Side-chain swaps in a minibinder against a ParB N-terminal domain-containing protein

The target was a ParB N-terminal domain-containing protein from uncultured Desulfovibrio sp.

Target sequence: MSQINELISFDVNKLYEHWDPHQKQENISSDKVAFYRHKIAHGETLKPIIIDGLSDETDQNGIPYIRTADGRHRLTACHEMGVKSIQALRTPVSVEASHLLEIVN

Starting binder sequence: SIDEEVERFLRALYVIADYLSSTRRQRRLRRLANLLEDLFKRSRETKDPETKRQIRAKIRAILKKIIKALNN

All structures and outcomes were computed rather than measured, with each effect judged by comparing predicted interfaces.

1. Changing the binder's alanine 12 to glycine and aspartate 18 to leucine, both in helix 1, left the ranking about the same. Gly12 lost the backbone hydrogen bond to target Asn5, while Leu18 kept the one to target Lys47. A bond made through the main chain can survive a change of side chain, which may explain the tolerance at position 18. The starting design remained the parent, the best design so far and the basis for the next mutant.

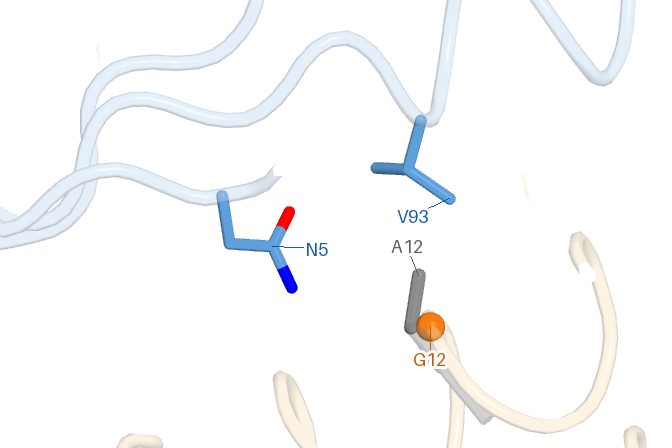
Alanine 12 to glycine beside target Asn5 and Val93, with the old side chain gray, the new one orange and target residues blue. Throughout, dashed lines are the polar contacts of just the one model drawn; the text follows the consensus of the predictions, so the two can differ.

2. With phenylalanine 9 changed to aspartate and leucine 63 to alanine, the mutant ranked far worse. In the parent, Phe9 in helix 1 lay against target Val93, Glu96, Ala97 and Leu100, and Leu63 in helix 3 met target Ala97, Leu100 and Leu101. The mutant could not be placed reliably. Bringing a carboxylate to this largely nonpolar surface while removing hydrophobic bulk probably undermined the interface.

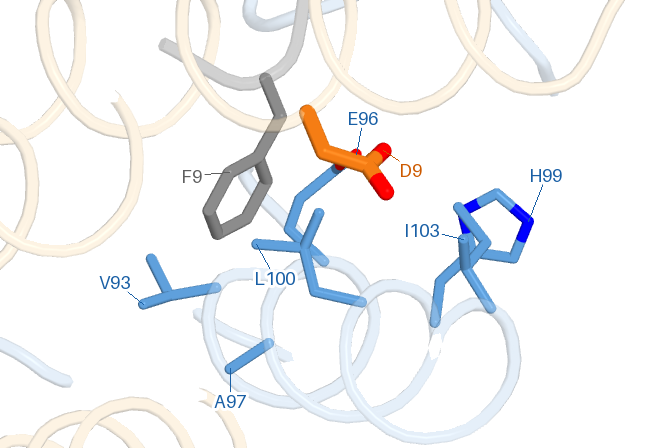
Phenylalanine 9 to aspartate, with target Val93, Glu96, Ala97 and Leu100.

3. Computed binding went down when helix 3 received two swaps, lysine 64 to leucine and leucine 70 to glycine. Leu64 still rested on target Leu101, but Gly70 gave up target Val93 and only grazed target Ala69. Binder Asn71 now bonded to target Arg67 through its backbone. Lost packing and glycine's poor support of helices were plausible causes.

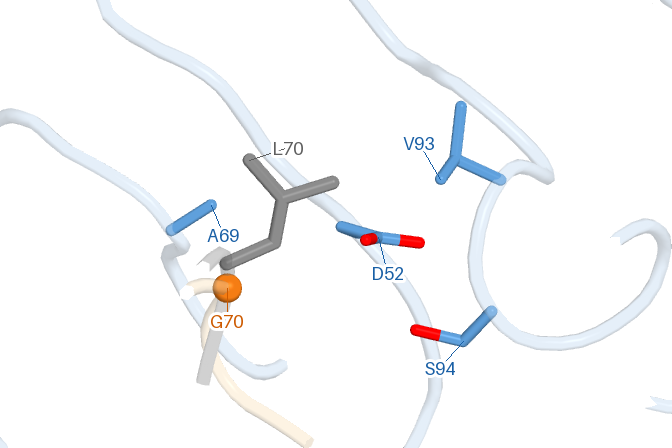
Leucine 70 to glycine, with target Asp52, Ala69, Val93 and Ser94.

4. Swapping leucine 20 to tryptophan and phenylalanine 40 to tryptophan made predicted binding much weaker. In the loop after helix 1, Trp20 retained the contacts with target Lys47, Ile50 and Asp70. In helix 2, Trp40 scarcely reached target Val104, which Phe40 had packed against, and binder Leu70 lost target Ala69. The bulky rings may have fitted poorly, though these modest changes did not fully explain so large a drop.

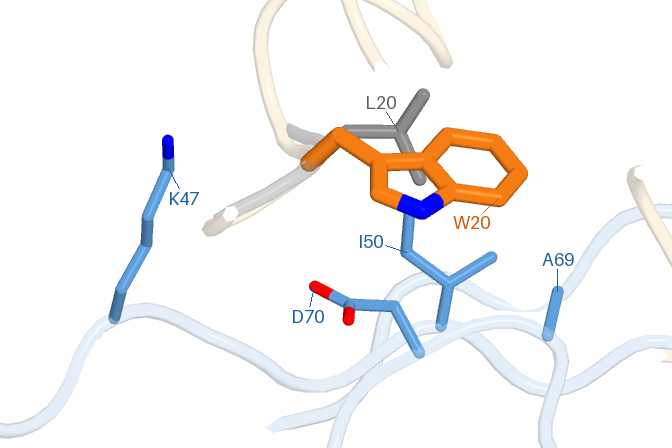
Leucine 20 to tryptophan, with target Lys47, Ile50, Ala69 and Asp70.

5. The pairing of phenylalanine 40 to threonine with leucine 63 to alanine was computed to be highly unfavorable. Ala63 kept target Leu101 but no longer reached Ala97 or Leu100, and target Val104 lost its packing with binder positions 40, 56 and 59. New contacts from the start of helix 1 did not compensate. Together, the smaller side chains probably left this hydrophobic stretch poorly covered.

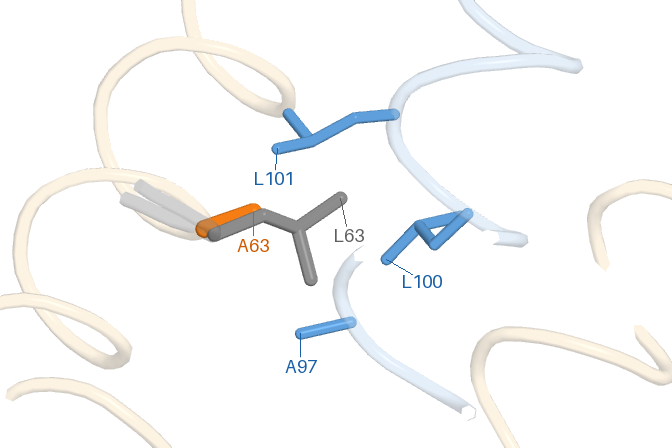
Leucine 63 to alanine, with target Ala97, Leu100 and Leu101.

6. A mutant carrying tyrosine 19 to histidine and phenylalanine 40 to isoleucine ranked worse. Tyr19, at the end of helix 1, had lain across target Pro48, Ile50 and Leu89. His19 kept only Leu89 of these, and made a backbone hydrogen bond to target Lys47 as binder Asp18 lost its own. The smaller, more polar ring seemed less suited to the patch, although Ile40 also lost contact with the target.

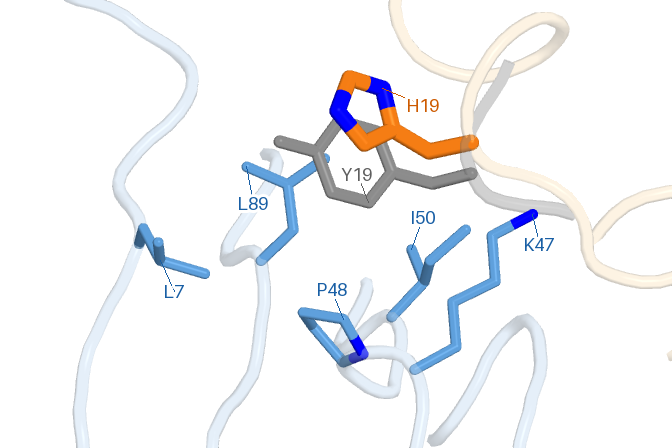
Tyrosine 19 to histidine, with target Lys47, Pro48, Ile50 and Leu89.

7. After the swaps of serine 21 to glycine and isoleucine 59 to methionine, computed binding went down sharply. Gly21 kept the loop's backbone bond to target Asp70 but lacked the hydroxyl that had bonded to target Asp70 and Arg74. Met59 in helix 3 still met target Val104, yet nearby packing shifted, with binder Phe40 losing that residue and binder Leu63 losing target Ala97. Either a looser loop or this rearrangement could have been responsible.

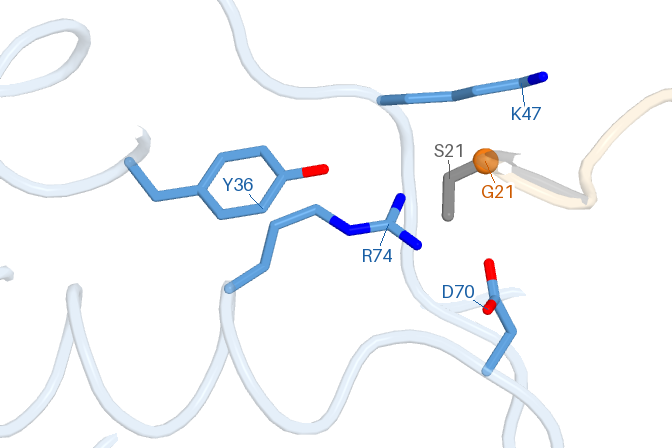
Serine 21 to glycine, with target Tyr36, Lys47, Asp70 and Arg74.

8. Changing phenylalanine 9 to serine and glutamine 26 to methionine gave far weaker predicted binding. No dependable arrangement of the complex emerged. Gln26 in helix 2 had only brushed target Lys47, so the likelier cause was the small polar serine, which replaced a ring lying along the target helix from Val93 to Leu100.

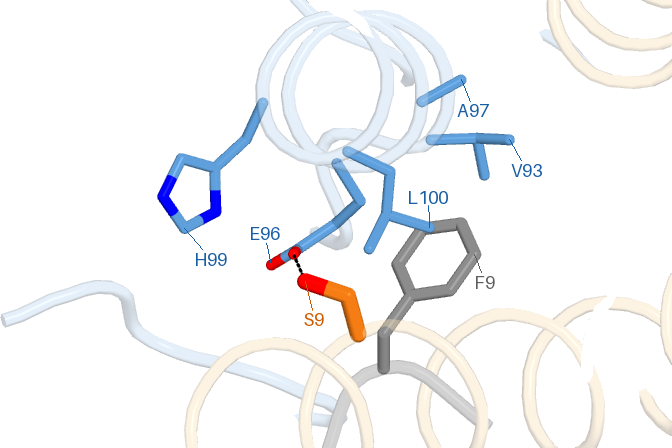
Phenylalanine 9 to serine, with target Val93, Glu96, Ala97 and Leu100.

9. The swaps of tyrosine 19 to phenylalanine and lysine 41 to asparagine were computed to be unfavorable. Phe19 preserved the packing against target Pro48, Ile50 and Leu89, and position 41 in helix 2 had no persistent target contact before or after. The contacts therefore did not explain the result. The missing hydroxyl or asparagine's low helix propensity might have mattered.

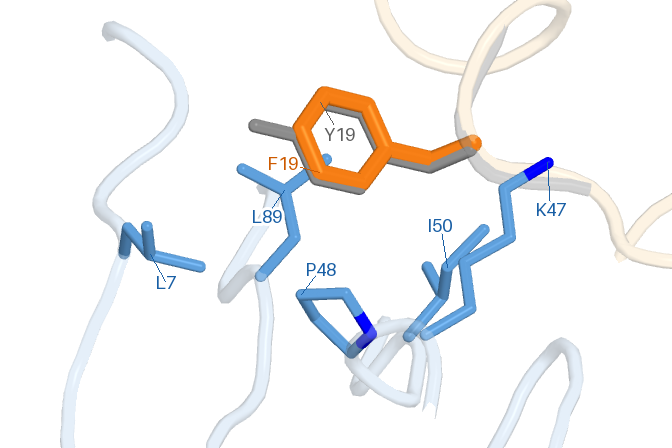
Tyrosine 19 to phenylalanine, with target Leu7, Pro48, Ile50 and Leu89.

10. Combining leucine 20 to alanine with leucine 70 to valine produced a mutant that ranked far worse. Ala20 held its backbone bond to target Lys47 but lost target Ile50 and Asp70, and neighboring binder Ser21 lost its bond to target Arg74. Val70 kept target Ala69 and Val93 and added Asp52. The losses thus centered on the loop, suggesting that Leu20 both supplied packing and helped position Ser21.

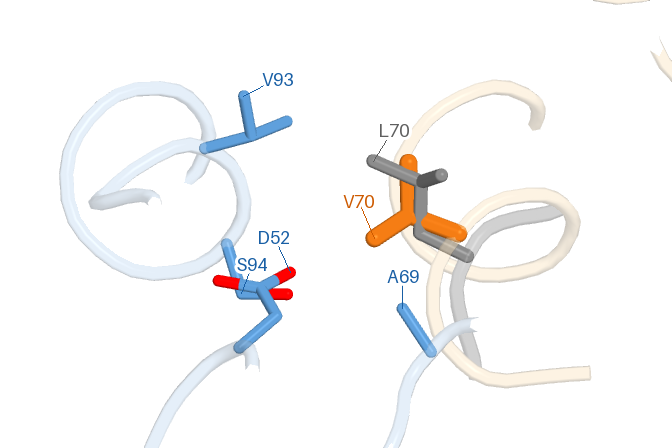
Leucine 70 to valine, with target Asp52, Ala69, Val93 and Ser94.

11. Computed binding went up when helix 1 received the swaps leucine 10 to valine and alanine 12 to serine. Where Ala12 had bonded to target Asn5 through its backbone, Ser12 did so through its side chain, a small hydroxyl being a natural partner for an amide. Position 10 made no lasting target contact in either form, although an indirect contribution could not be excluded. This mutant became the parent.

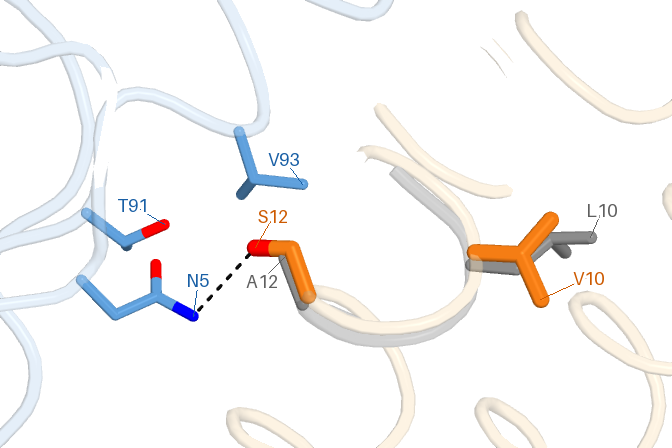
Alanine 12 to serine and leucine 10 to valine, with target Asn5, Thr91 and Val93.

12. On the new parent, changing arginine 8 to glutamine and serine 12 to arginine made predicted binding much weaker. Arg12 gave up the bond to target Asn5, lay against target Pro92, Val93 and Glu96, and formed a salt bridge with the last. Gln8 merely skimmed target Gln3, where Arg8 had held no stable contact. The added contacts did not account for the decline, but position 12 may favor a small residue.

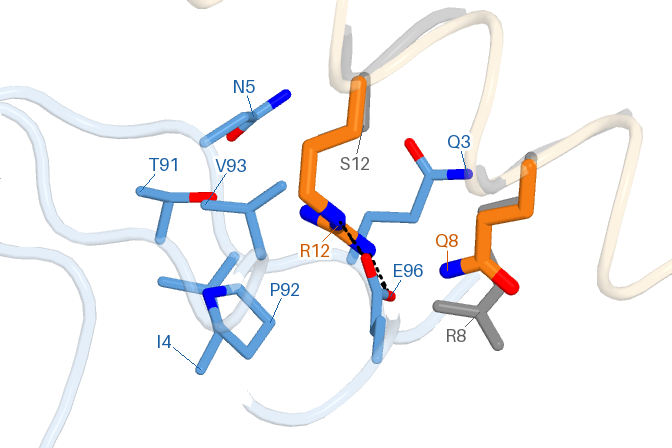
Serine 12 to arginine and arginine 8 to glutamine, with target Gln3, Asn5, Pro92, Val93 and Glu96.

13. Swapping valine 6 to tryptophan and isoleucine 16 to serine left computed binding essentially unchanged. In helix 1, Trp6 turned a marginal contact with target Leu100 into packing, while Ser16 traded packing against target Thr91 and Val93 for a hydrogen bond to Thr91. Binder Val15 gained target Asn5, and binder Phe40 lost target Val104. Gains and losses may have cancelled, and neither swap was kept.

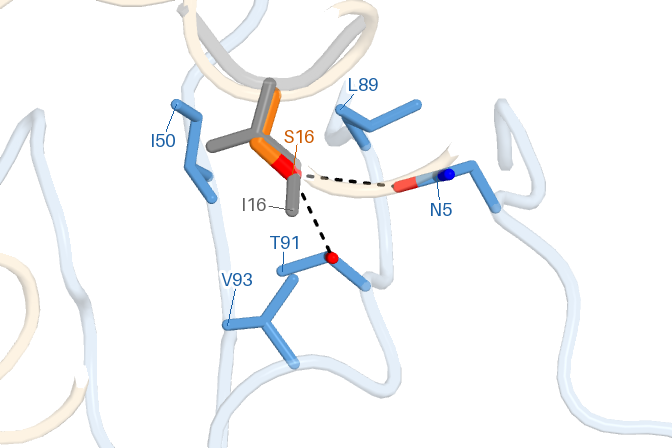
Isoleucine 16 to serine, with target Asn5, Ile50, Thr91 and Val93.

14. The mutant with arginine 8 changed to histidine and lysine 64 to tryptophan ranked about level with the parent. His8 settled against target Ser2 and formed hydrogen bonds with target Glu96 and the backbone of target Gln3. Trp64 met target Leu101 as lysine had. The new polar bonds may have done little more than replace bonds to water, and the parent was retained.

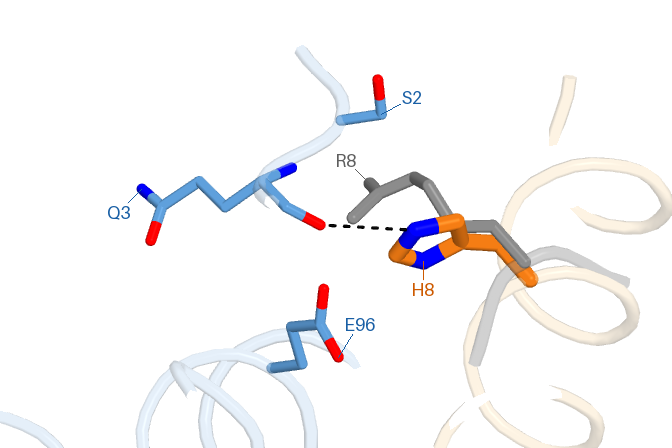
Arginine 8 to histidine, with target Ser2, Gln3 and Glu96.

15. Together, glutamate 5 to aspartate and isoleucine 16 to tyrosine were computed to be unfavorable. Position 5 stayed at the margin of the interface, whereas Tyr16 kept target Thr91 and Val93 and extended to Ile50 and Ala69. Meanwhile, binder Leu63, Leu70 and Asn72 lost their respective contacts with target Ala97, Ala69 and Arg72. The large ring may have gained its reach at the expense of the seating of helix 3.

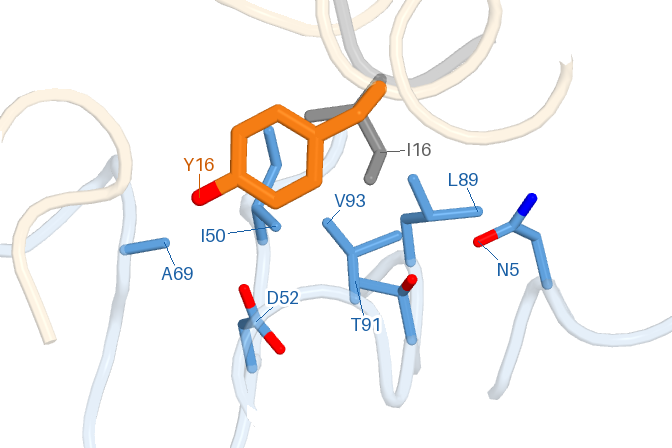
Isoleucine 16 to tyrosine, with target Ile50, Ala69, Thr91 and Val93.

16. With glutamine 26 swapped to glycine and leucine 63 to tyrosine, computed binding went down steeply. The mutant's placement was too uncertain to assign contacts. Leu63 had fitted against target Ala97, Leu100 and Leu101, where a longer ring with a polar tip might not be accommodated. Glycine could also have destabilized helix 2.

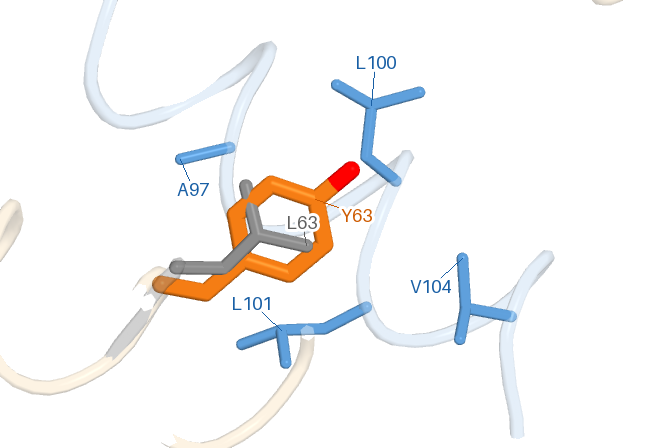
Leucine 63 to tyrosine, laid onto the parent's pose, with target Ala97, Leu100, Leu101 and Val104.

17. Changing phenylalanine 9 to valine and isoleucine 16 to valine gave stronger predicted binding. Val9 kept target Glu96 and Leu100 but released Val93 and Ala97, while Val16 kept target Thr91 and exchanged Val93 for Ile50. Binder Val6, Ser12 and Val15 gained packing against target Leu100, Val93 and Asn5, respectively, although binder Phe40 lost target Val104 and binder Leu70 lost target Ala69. Smaller side chains that remained nonpolar may have let helix 1 settle more evenly. Both swaps passed into the new parent.

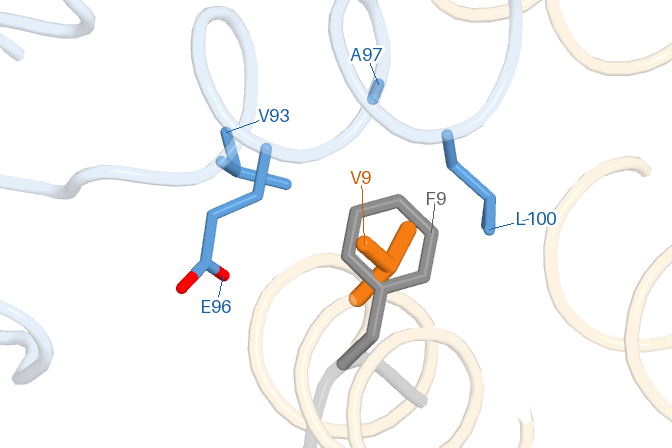
Phenylalanine 9 to valine, with target Val93, Glu96, Ala97 and Leu100.

18. A mutant bearing aspartate 18 to lysine and leucine 20 to alanine ranked worse than that parent. Lys18 lost the backbone bond to target Lys47 and brought a like charge near it, while Ala20 again failed to reach target Ile50 and Asp70. New contacts from binder Arg25 and Leu70 did not offset this. The result fitted a need for leucine at position 20, though alanine was never tested there alone.

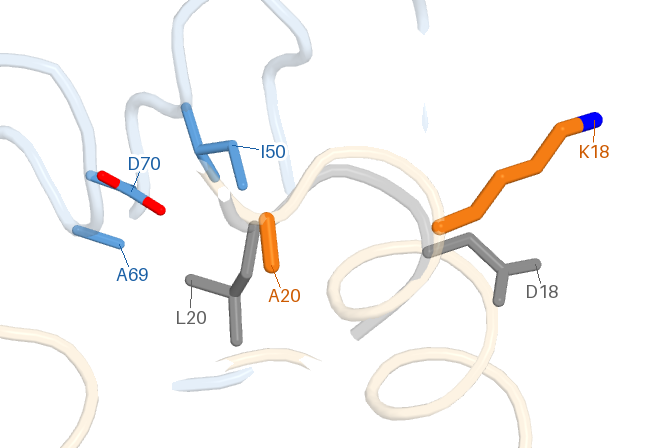
Leucine 20 to alanine and aspartate 18 to lysine, with target Ile50, Ala69 and Asp70.

19. The swaps of isoleucine 2 to lysine and isoleucine 67 to leucine were computed to be roughly neutral. Lys2, at the start of helix 1, lost target Ile103, and Leu67 in helix 3 kept target Ala97 while shifting from Ser98 to Ser94. Binder Phe40 regained target Val104 as binder Leu70 lost target Val93. These contacts appeared exchangeable, and the parent stood.

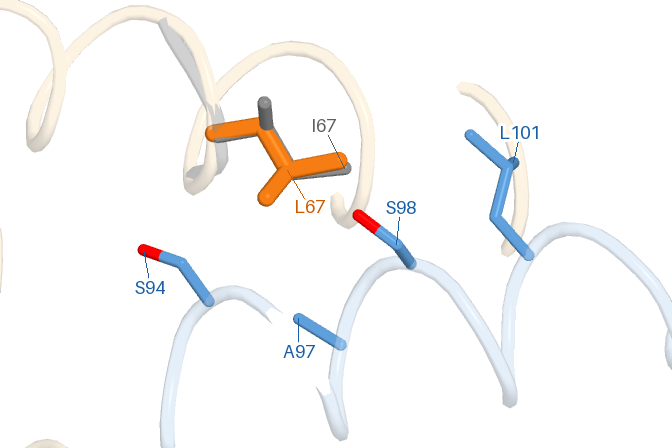
Isoleucine 67 to leucine, with target Ser94, Ala97, Ser98 and Leu101.

The best design overall was mutant 17, which carried phenylalanine 9 to valine, leucine 10 to valine, alanine 12 to serine and isoleucine 16 to valine. It ranked far better than the starting design, and its interface was predicted with confidence.

Final binder sequence: SIDEEVERVVRSLYVVADYLSSTRRQRRLRRLANLLEDLFKRSRETKDPETKRQIRAKIRAILKKIIKALNN

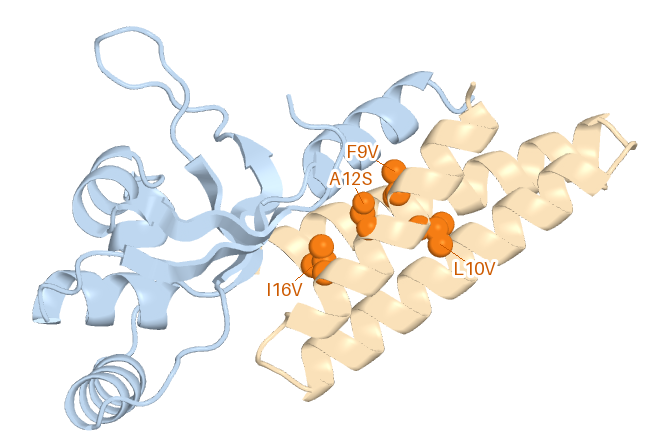
The whole final complex, with the target pale blue, the binder pale orange and the side chains that differ from the start as orange spheres.

The predictions favored a binder that covered the target's surface from Val93 to Val104 with nonpolar side chains of moderate size, notably Val9 and Leu63, supported by Leu70. At a second patch they favored binder Tyr19 against target Pro48, Ile50 and Leu89, binder Leu20 against target Ile50 and Asp70, and the hydroxyl of binder Ser21 bonded to target Asp70 and Arg74. Along helix 1 they preferred compact residues, with Ser12 facing target Asn5 and Val16 facing target Ile50 and Thr91.

Because the swaps came in pairs, each positional preference remained an inference. On that basis, the predictions argued against aspartate or serine at binder position 9, arginine at 12, tyrosine at 16, glycine at 21 or 70, and much smaller or larger residues at 20 and 63. Every mutant that replaced Tyr19 or Phe40 also ranked worse. Added bulk and extra contacts were not enough to strengthen predicted binding, which was best with small side chains at positions 9, 12 and 16 and with the loop and helix 3 left intact.